Designing a nanobody against ribosomal protein bS16

The target is bS16, a protein of the bacterial small ribosomal subunit. The site is a mostly helical surface where nonpolar side chains lie among charged and polar ones.

Target sequence: MSVKLRLTRMGNKKRSFFRIVATNTASRRDGRPLEFLGYYNPQVSPADIKIDTDKVQKWMDLGAEMSDTVRSLMKQYAKKADA

Starting nanobody: QVQLQQSGGGLVQAGGSLRLSCAASGRTSSGYVMGWFRQAPGKEREFVGGIIWIIDYETYADSVRGRFTISRDDAKATVYLQMNSLKPEDTAVYYCATAPRFSPHIPRAPYDIWGQGTQVTVSS

In silico complex, binder last:
């Protein structure tokens, strides 16, 4: 069973707000995530990024694949902490 | 269980280059953050640079930025520190370390496994 960390859009088409989630790539039946990992709100400046790094670590230790978009957000998050 | 084996180092003239290696014994790293530190005689250990492995994000101390570069070889579970344009003030024992959990603030990650250290001496 493979798991992917990815973004899902939340809310309506007028206001984009994203959840960062762990999902089972084999199951597209309900689209329901295995776990909520955080969020990304690009509508504010600077963009609001919140990530539960312990949960991310847990899924990565279990062999999850990280999408390019989540990896990019993790870099932005790390840059903010580094500053 | 996991151990860090360092190699490289030695004596080099100012302006020269060295590459340090840090290999994870037992193949599997216990952490997702790897850092390089150094300690000169009579000084406290200081952060040099580090990397969050799974996102390939690097940061460096201001004193080495632009001169030192971290790279990695995933097949060998090895991290390298390429040190260019070396100065006498870079003389120190260099340590690699890993943290067992993701930490976005690399210098303050909870490093709990340390390599044995390798001496770098830069002569004027």
């Amino acid at each position: 069973m493979s798991v992917k960390l990815r973004l899902t859009r939340m809310g309506n088409k007028k206001r984009s707000f994203f959840r960062i989630v762990a999902t089972n790539t084999a199951s597209r039946r309900d689209g329901r995530p295995l776990e909520f990992l955080g969020y990304y709100n690009p509508q504010v400046s600077p963009a609001d990024i919140k990530i539960d790094t312990d949960k991310v670590q847990k899924w990565m230790d279990l062999g999850a694949e990280m999408s390019d978009t989540v990896r990019s957000l993790m870099k932005q998050y790390a840059k903010k902490a580094d500053a | 269980q996991v151990q860090l084996q360092q190699s490289g180092g030695g004596l080099v003239q100012a302006g020269g280059s060295l590459r340090l290696s840090c290999a994870a014994s037992g193949r599997t790293s216990s952490g997702y953050v790897m850092g390089w530190f150094r300690q000169a005689p009579g000084k406290e250990r200081e952060f040099v640079g580090g990397i969050i492995w799974i996102i390939d994000y690097e940061t460096y101390a201001d004193s080495v930025r632009g001169r030192f570069t971290i790279s990695r070889d995933d097949a060998k579970a090895t991290v390298y520190l390429q040190m260019n344009s070396l100065k006498p003030e870079d003389t120190a024992v260099y340590y690699c370390a890993t943290a067992p959990r993701f930490s976005p603030h690399i210098p303050r990650a909870p490093y709990d496994i340390w390599g044995q250290g390798t001496q770098v001496t830069v002569s004027s």

All structures here, and all verdicts on whether binding rises, falls or holds, are computed rather than measured. Numbering is sequential along each chain, not by an antibody scheme. Each round mutates the incumbent, the best binder so far.

At the start, binder Tyr32 in the CDR1 loop meets target Gln57 and Asp61. In CDR2, Ile55 rests against target Met66, Arg71, Met74 and Lys75, while Tyr57 and Thr59 hydrogen-bond to target Asp82. In CDR3, Phe102 touches target Thr53, Gln57 and Met74, and Pro104 touches target Tyr77 and Ala78.

Q: Is this binder improved by Y32R and I55L?

A: It appears not; predicted binding hardly changes, and the incumbent stays. Arg32 loses the tyrosine's contacts with target Gln57 and Asp61. Leu55 gives up target Met66 but adds a backbone hydrogen bond to Lys75, so losses and gains may cancel.

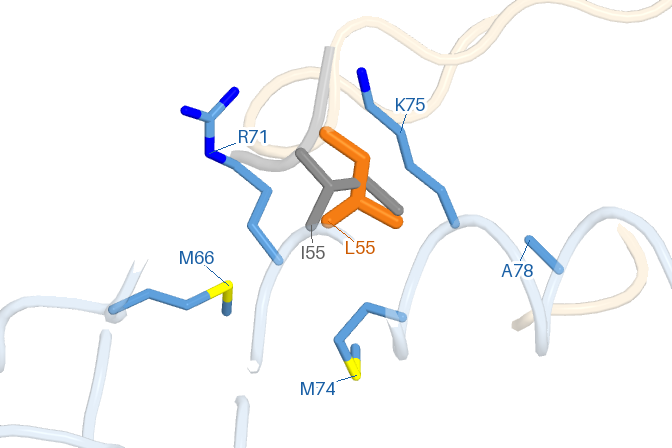
I55L near target Met66, Arg71, Met74 and Lys75, with the old side chain gray, the new one orange and target residues blue. The close-ups each come from a single predicted structure, whose polar contacts are dashed; the text counts only contacts that most of the models share.

Q: Is binding lower or higher after Y32K and P100D?

A: Neither; it is predicted to be essentially the same. Lys32 keeps target Gln57 and forms a salt bridge with Asp61, plausibly replacing the tyrosine's hydrogen bond. In CDR3, Asp100 makes a backbone hydrogen bond to target Gln57, which proline only grazes. Neither mutation is kept.

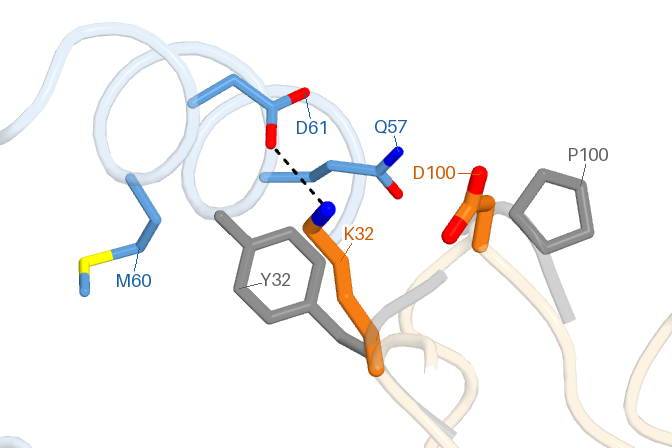
Y32K and P100D beside target Gln57, Met60 and Asp61.

Q: What is the binding consequence of I52E and R101F?

A: Greatly reduced binding is predicted. In the incumbent, Ile52 of CDR2 only brushes target Ala78, and Arg101 of CDR3 brushes target Asp54 and Gln57. The variant cannot be placed reliably, so contacts offer no explanation, though both mutations make the binder more negative at a site bearing several aspartates.

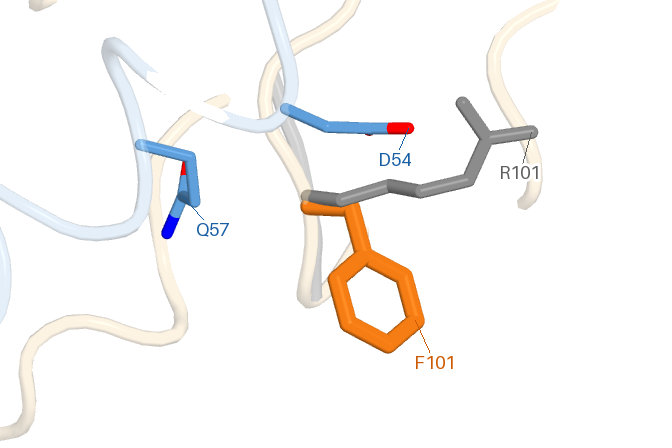
R101F, laid onto the earlier design's pose, near target Asp54 and Gln57.

Q: Do Y57D and H105W improve binding?

A: No, they make predicted binding far worse, with no trustworthy pose. Binder Tyr57 normally lies on target Ala78 and Lys79 and bonds to Asp82; aspartate removes the ring and may repel that acid. The bulkier tryptophan in CDR3, where His105 skims target Ala81 and Asp82, could also contribute.

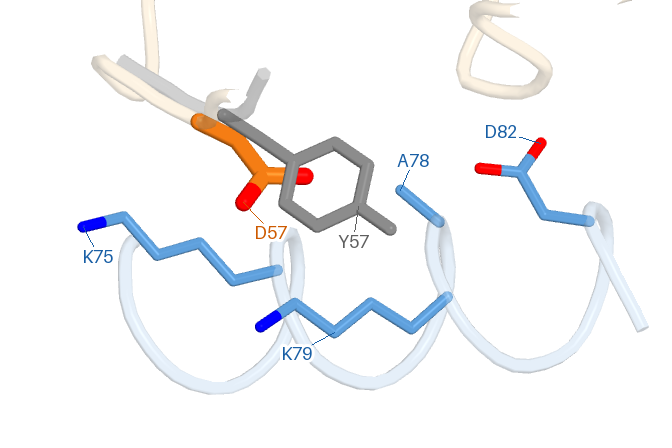
Y57D with target Lys75, Ala78, Lys79 and Asp82.

Q: How do I55F and Y57H change affinity?

A: They probably lower it sharply, and no dependable complex is predicted. Phenylalanine may be too large for Ile55's place by target Met66 and Met74, or histidine may cover target Ala78 and Lys79 poorly. This round cannot separate the two.

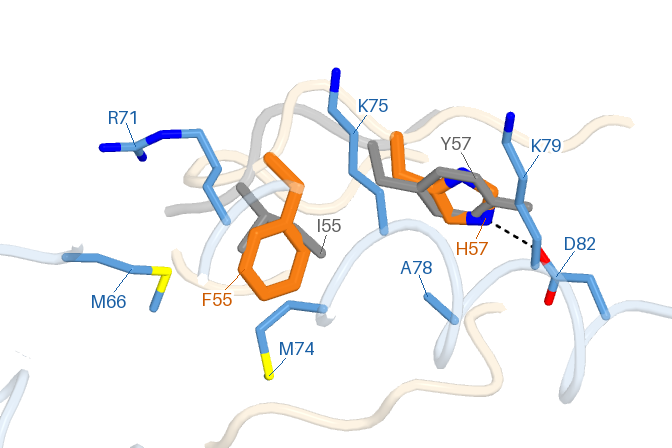
I55F and Y57H near target Met66, Met74, Ala78, Lys79 and Asp82.

Q: Is the binder improved by I55A and F102S?

A: It appears not; modelled binding worsens. Ala55 retains only target Met74, and Ser102 trades the ring's contacts for target Asp54. Binder Tyr32 and Thr59 lose their hydrogen bonds, although Ile54 and Ile106 gain contacts. Shrinking two hydrophobic side chains probably sacrifices too much packing.

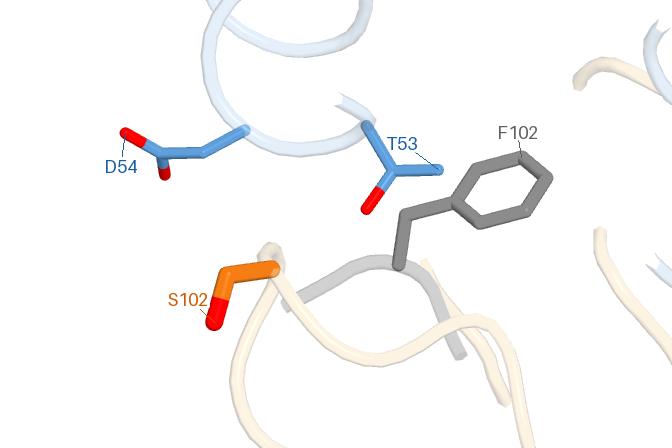
F102S near target Thr53 and Asp54, with the old binder laid onto the new pose.

Q: Is binding lower or higher after R101Y and H105N?

A: Lower, by prediction. Both positions touch the target only lightly before and after, so the contacts say little. Losing a positive charge near target Asp54 is one possible cause.

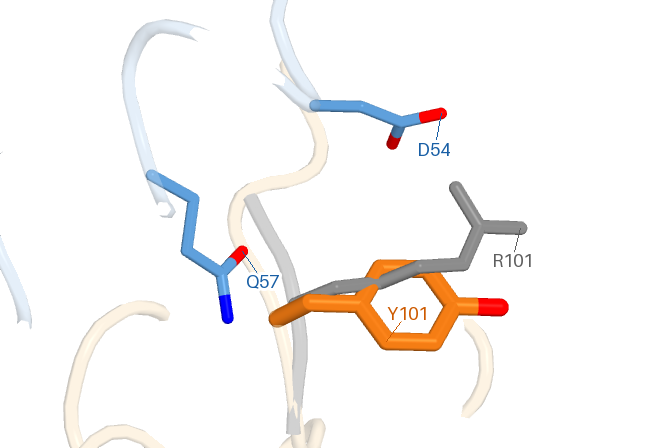
R101Y beside target Asp54 and Gln57.

Q: What is the binding consequence of I54L and P104F?

A: Enhanced binding is predicted, and this becomes the incumbent. Phe104 keeps proline's contacts with target Tyr77 and Ala78 and also reaches Ile51, Thr53 and Met74, a largely nonpolar patch suited to an aromatic ring. In CDR2, Leu54 turns glancing contacts into packing against target Met60 and Met66 and a backbone hydrogen bond to Arg71. Either mutation may help by burying more hydrophobic surface.

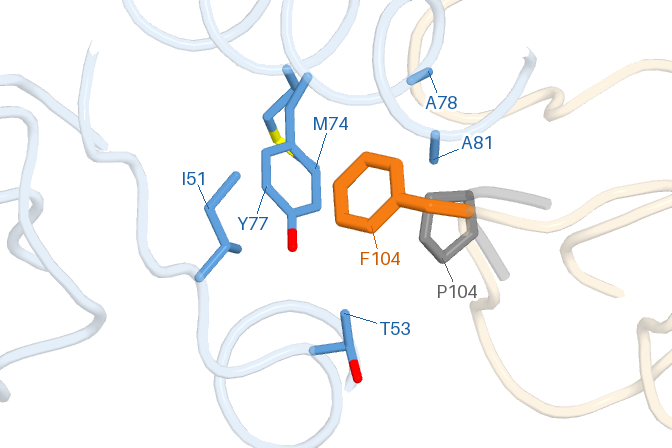
P104F among target Ile51, Thr53, Met74, Tyr77 and Ala78.

Q: Do R101G and F102Y improve binding?

A: No, computed binding is far worse. Arg101 forms a salt bridge with target Asp54 in this incumbent, and glycine removes it. Tyr102 still sits against target Thr53, Val56 and Met74, but its backbone hydrogen bond moves from Gln57 to Thr53. Binder Tyr32 and Pro100 also lose hydrogen bonds, suggesting a wider disturbance.

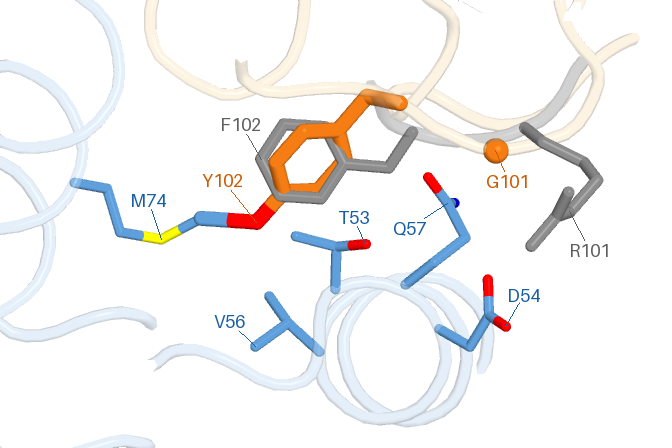
R101G and F102Y with target Thr53, Asp54, Val56, Gln57 and Met74.

Q: How do I55Y and Y57V change affinity?

A: They are expected to lower it greatly, and the pose becomes uncertain. Tyrosine may crowd target Arg71, Met74 and Lys75, where isoleucine fits. Valine cannot supply Tyr57's side-chain hydrogen bond to target Asp82 and offers less surface for packing.

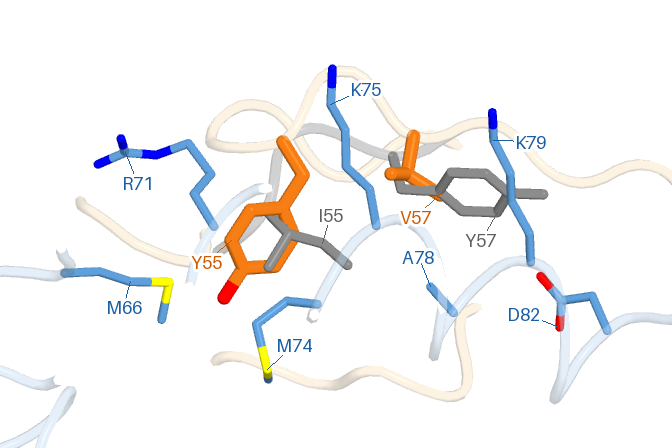
I55Y and Y57V near target Arg71, Met74, Lys75, Ala78 and Asp82.

Q: Is the binder improved by Y32T and T59R?

A: It appears not; predicted binding worsens. Thr32 loses hold of target Gln57 and Asp61, although binder Ser30 picks up that aspartate. Arg59 adds a salt bridge to target Asp82, which threonine already contacts. These gains seemingly fail to replace the tyrosine.

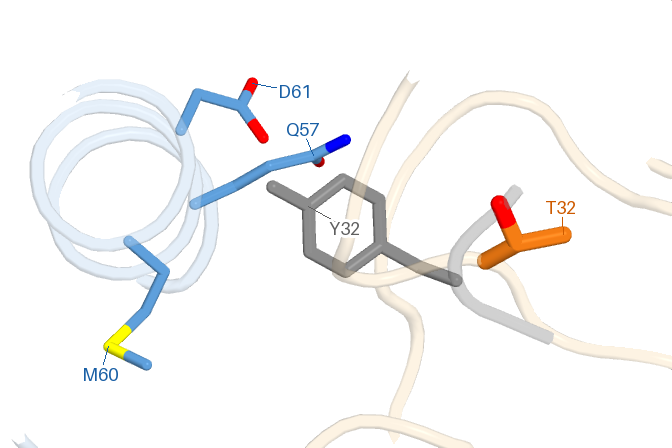
Y32T beside target Gln57, Met60 and Asp61.

Q: Is binding lower or higher after Y32L and L54K?

A: Lower, as modelled. Leu32 only grazes target Met60 and Asp61 and lacks the tyrosine's hydrogen-bonding hydroxyl. Lys54 keeps target Met60 and the backbone bond to Arg71 but loses Met66; its charge may sit poorly beside methionines.

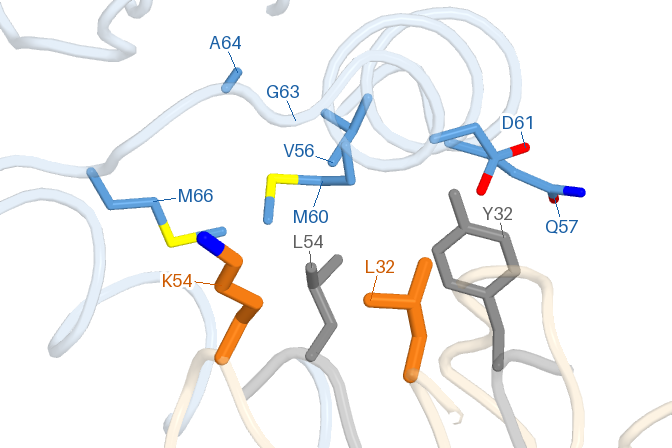
Y32L and L54K near target Gln57, Met60, Asp61 and Met66.

Q: What is the binding consequence of I55F and Y57R?

A: Severely reduced binding is predicted, without a credible pose. A ring replacing Ile55 may again crowd target Met74, and Arg57 may be repelled by target Lys79, which tyrosine lies against. Each ring tried at binder position 55 comes with a mutation at 57, so the blame cannot be assigned.

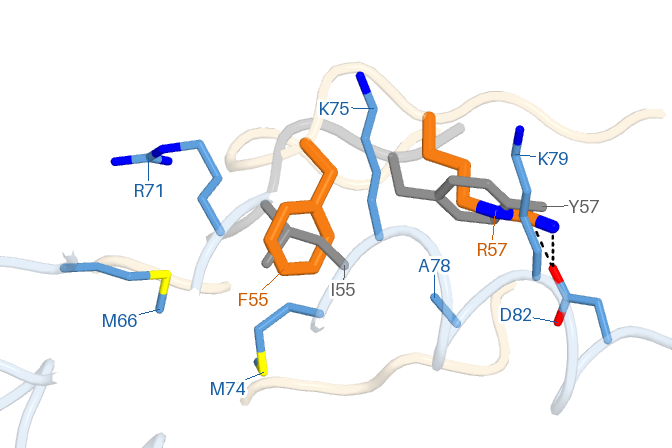
I55F and Y57R with target Met74, Lys75, Ala78, Lys79 and Asp82.

Q: Do L54I and P110K improve binding?

A: Yes, by prediction, and both are carried forward. The restored Ile54 keeps target Met60 and the backbone bond to Arg71 but loses Met66. Position 110 in CDR3 has no lasting target contact before or after, so the contacts do not explain the gain. Leu54 does appear dispensable.

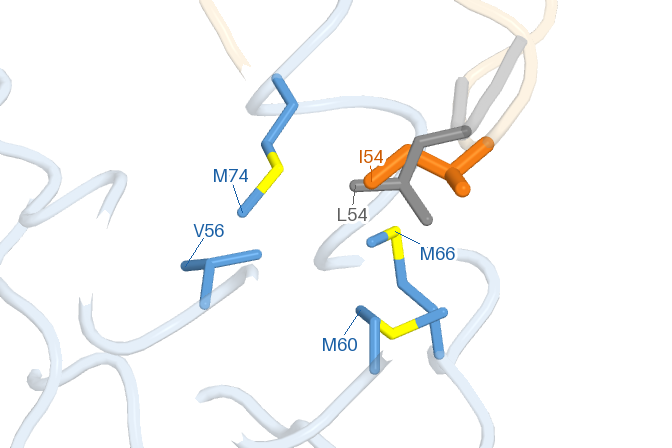
L54I among target Val56, Met60, Met66 and Met74.

Q: How do A99V and P100R change affinity?

A: They are predicted to raise it, giving a new incumbent. Position 99 in CDR3 stays off the target, and Arg100 keeps the backbone bond to target Gln57. Elsewhere, binder Ser30 gains a hydrogen bond to target Gln57, Tyr32 gains one to the backbone of target Met60, and His105 settles against target Ala81. Binder Thr59 loses its bond to target Asp82, and Phe102 leaves target Met74. The benefit may come indirectly, through loop shape.

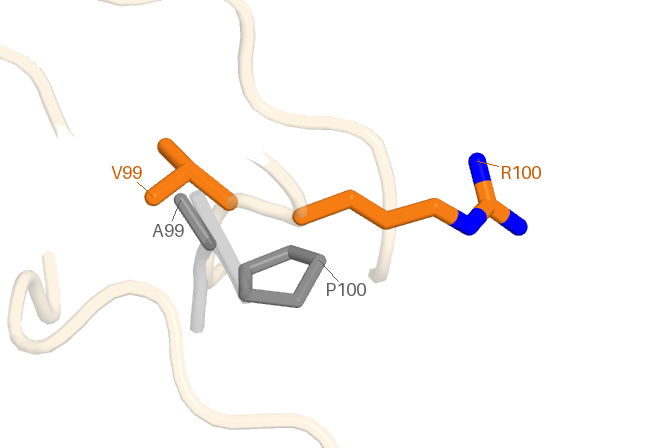
A99V and P100R, with no target residue close enough to be drawn.

Q: Is the binder improved by Y57F and R101K?

A: It appears not; predicted binding is about the same, and the incumbent stays. Phe57 still covers target Ala78 and Lys79 without the hydrogen bond to Asp82, and Lys101 preserves the salt bridge with target Asp54. Ring and charge seem to be what matter, though new contacts from binder Ser29, His105 and Ile106 may mask a loss.

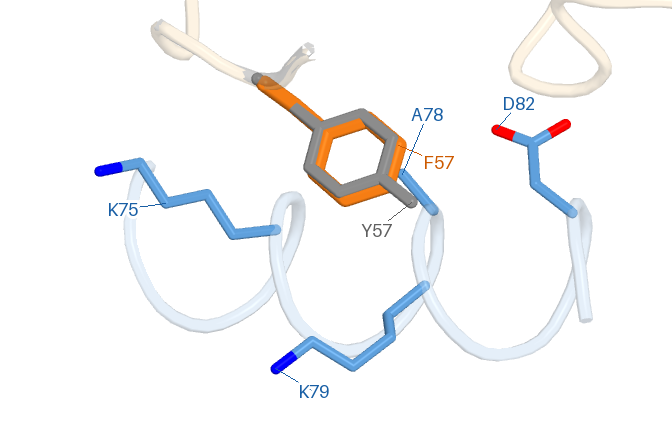
Y57F with target Lys75, Ala78, Lys79 and Asp82.

The best design comes from round 15. It differs from the start by A99V, P100R, P104F and P110K, and is predicted to bind far better, with a confidently modelled interface.

Final sequence: QVQLQQSGGGLVQAGGSLRLSCAASGRTSSGYVMGWFRQAPGKEREFVGGIIWIIDYETYADSVRGRFTISRDDAKATVYLQMNSLKPEDTAVYYCATVRRFSFHIPRAKYDIWGQGTQVTVSS

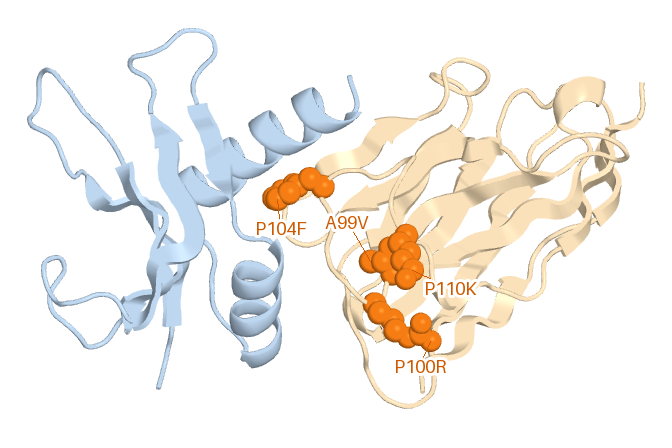
The final complex, with the target pale blue, the binder pale orange and side chains that differ from the start as orange spheres.

What, then, does this target want? The predictions favor aromatic rings at binder positions 102 and 104, covering the patch around target Thr53, Val56, Met74 and Tyr77, with a positive charge at 101 facing target Asp54. In CDR2 they favor isoleucine or leucine at 54 and 55, by the target's methionines, and tyrosine or phenylalanine at 57. Binder position 32 is suited by tyrosine, or perhaps lysine, reaching target Asp61. Val99, Arg100 and Lys110 in the binder accompany predicted gains for less clear reasons.

Bearing in mind that every mutation comes paired with another, the predictions argue against rings at binder position 55, shrinking 55 and 102, losing the six-membered ring at 57, removing the charge at 101, lysine at 54, and threonine or leucine at 32.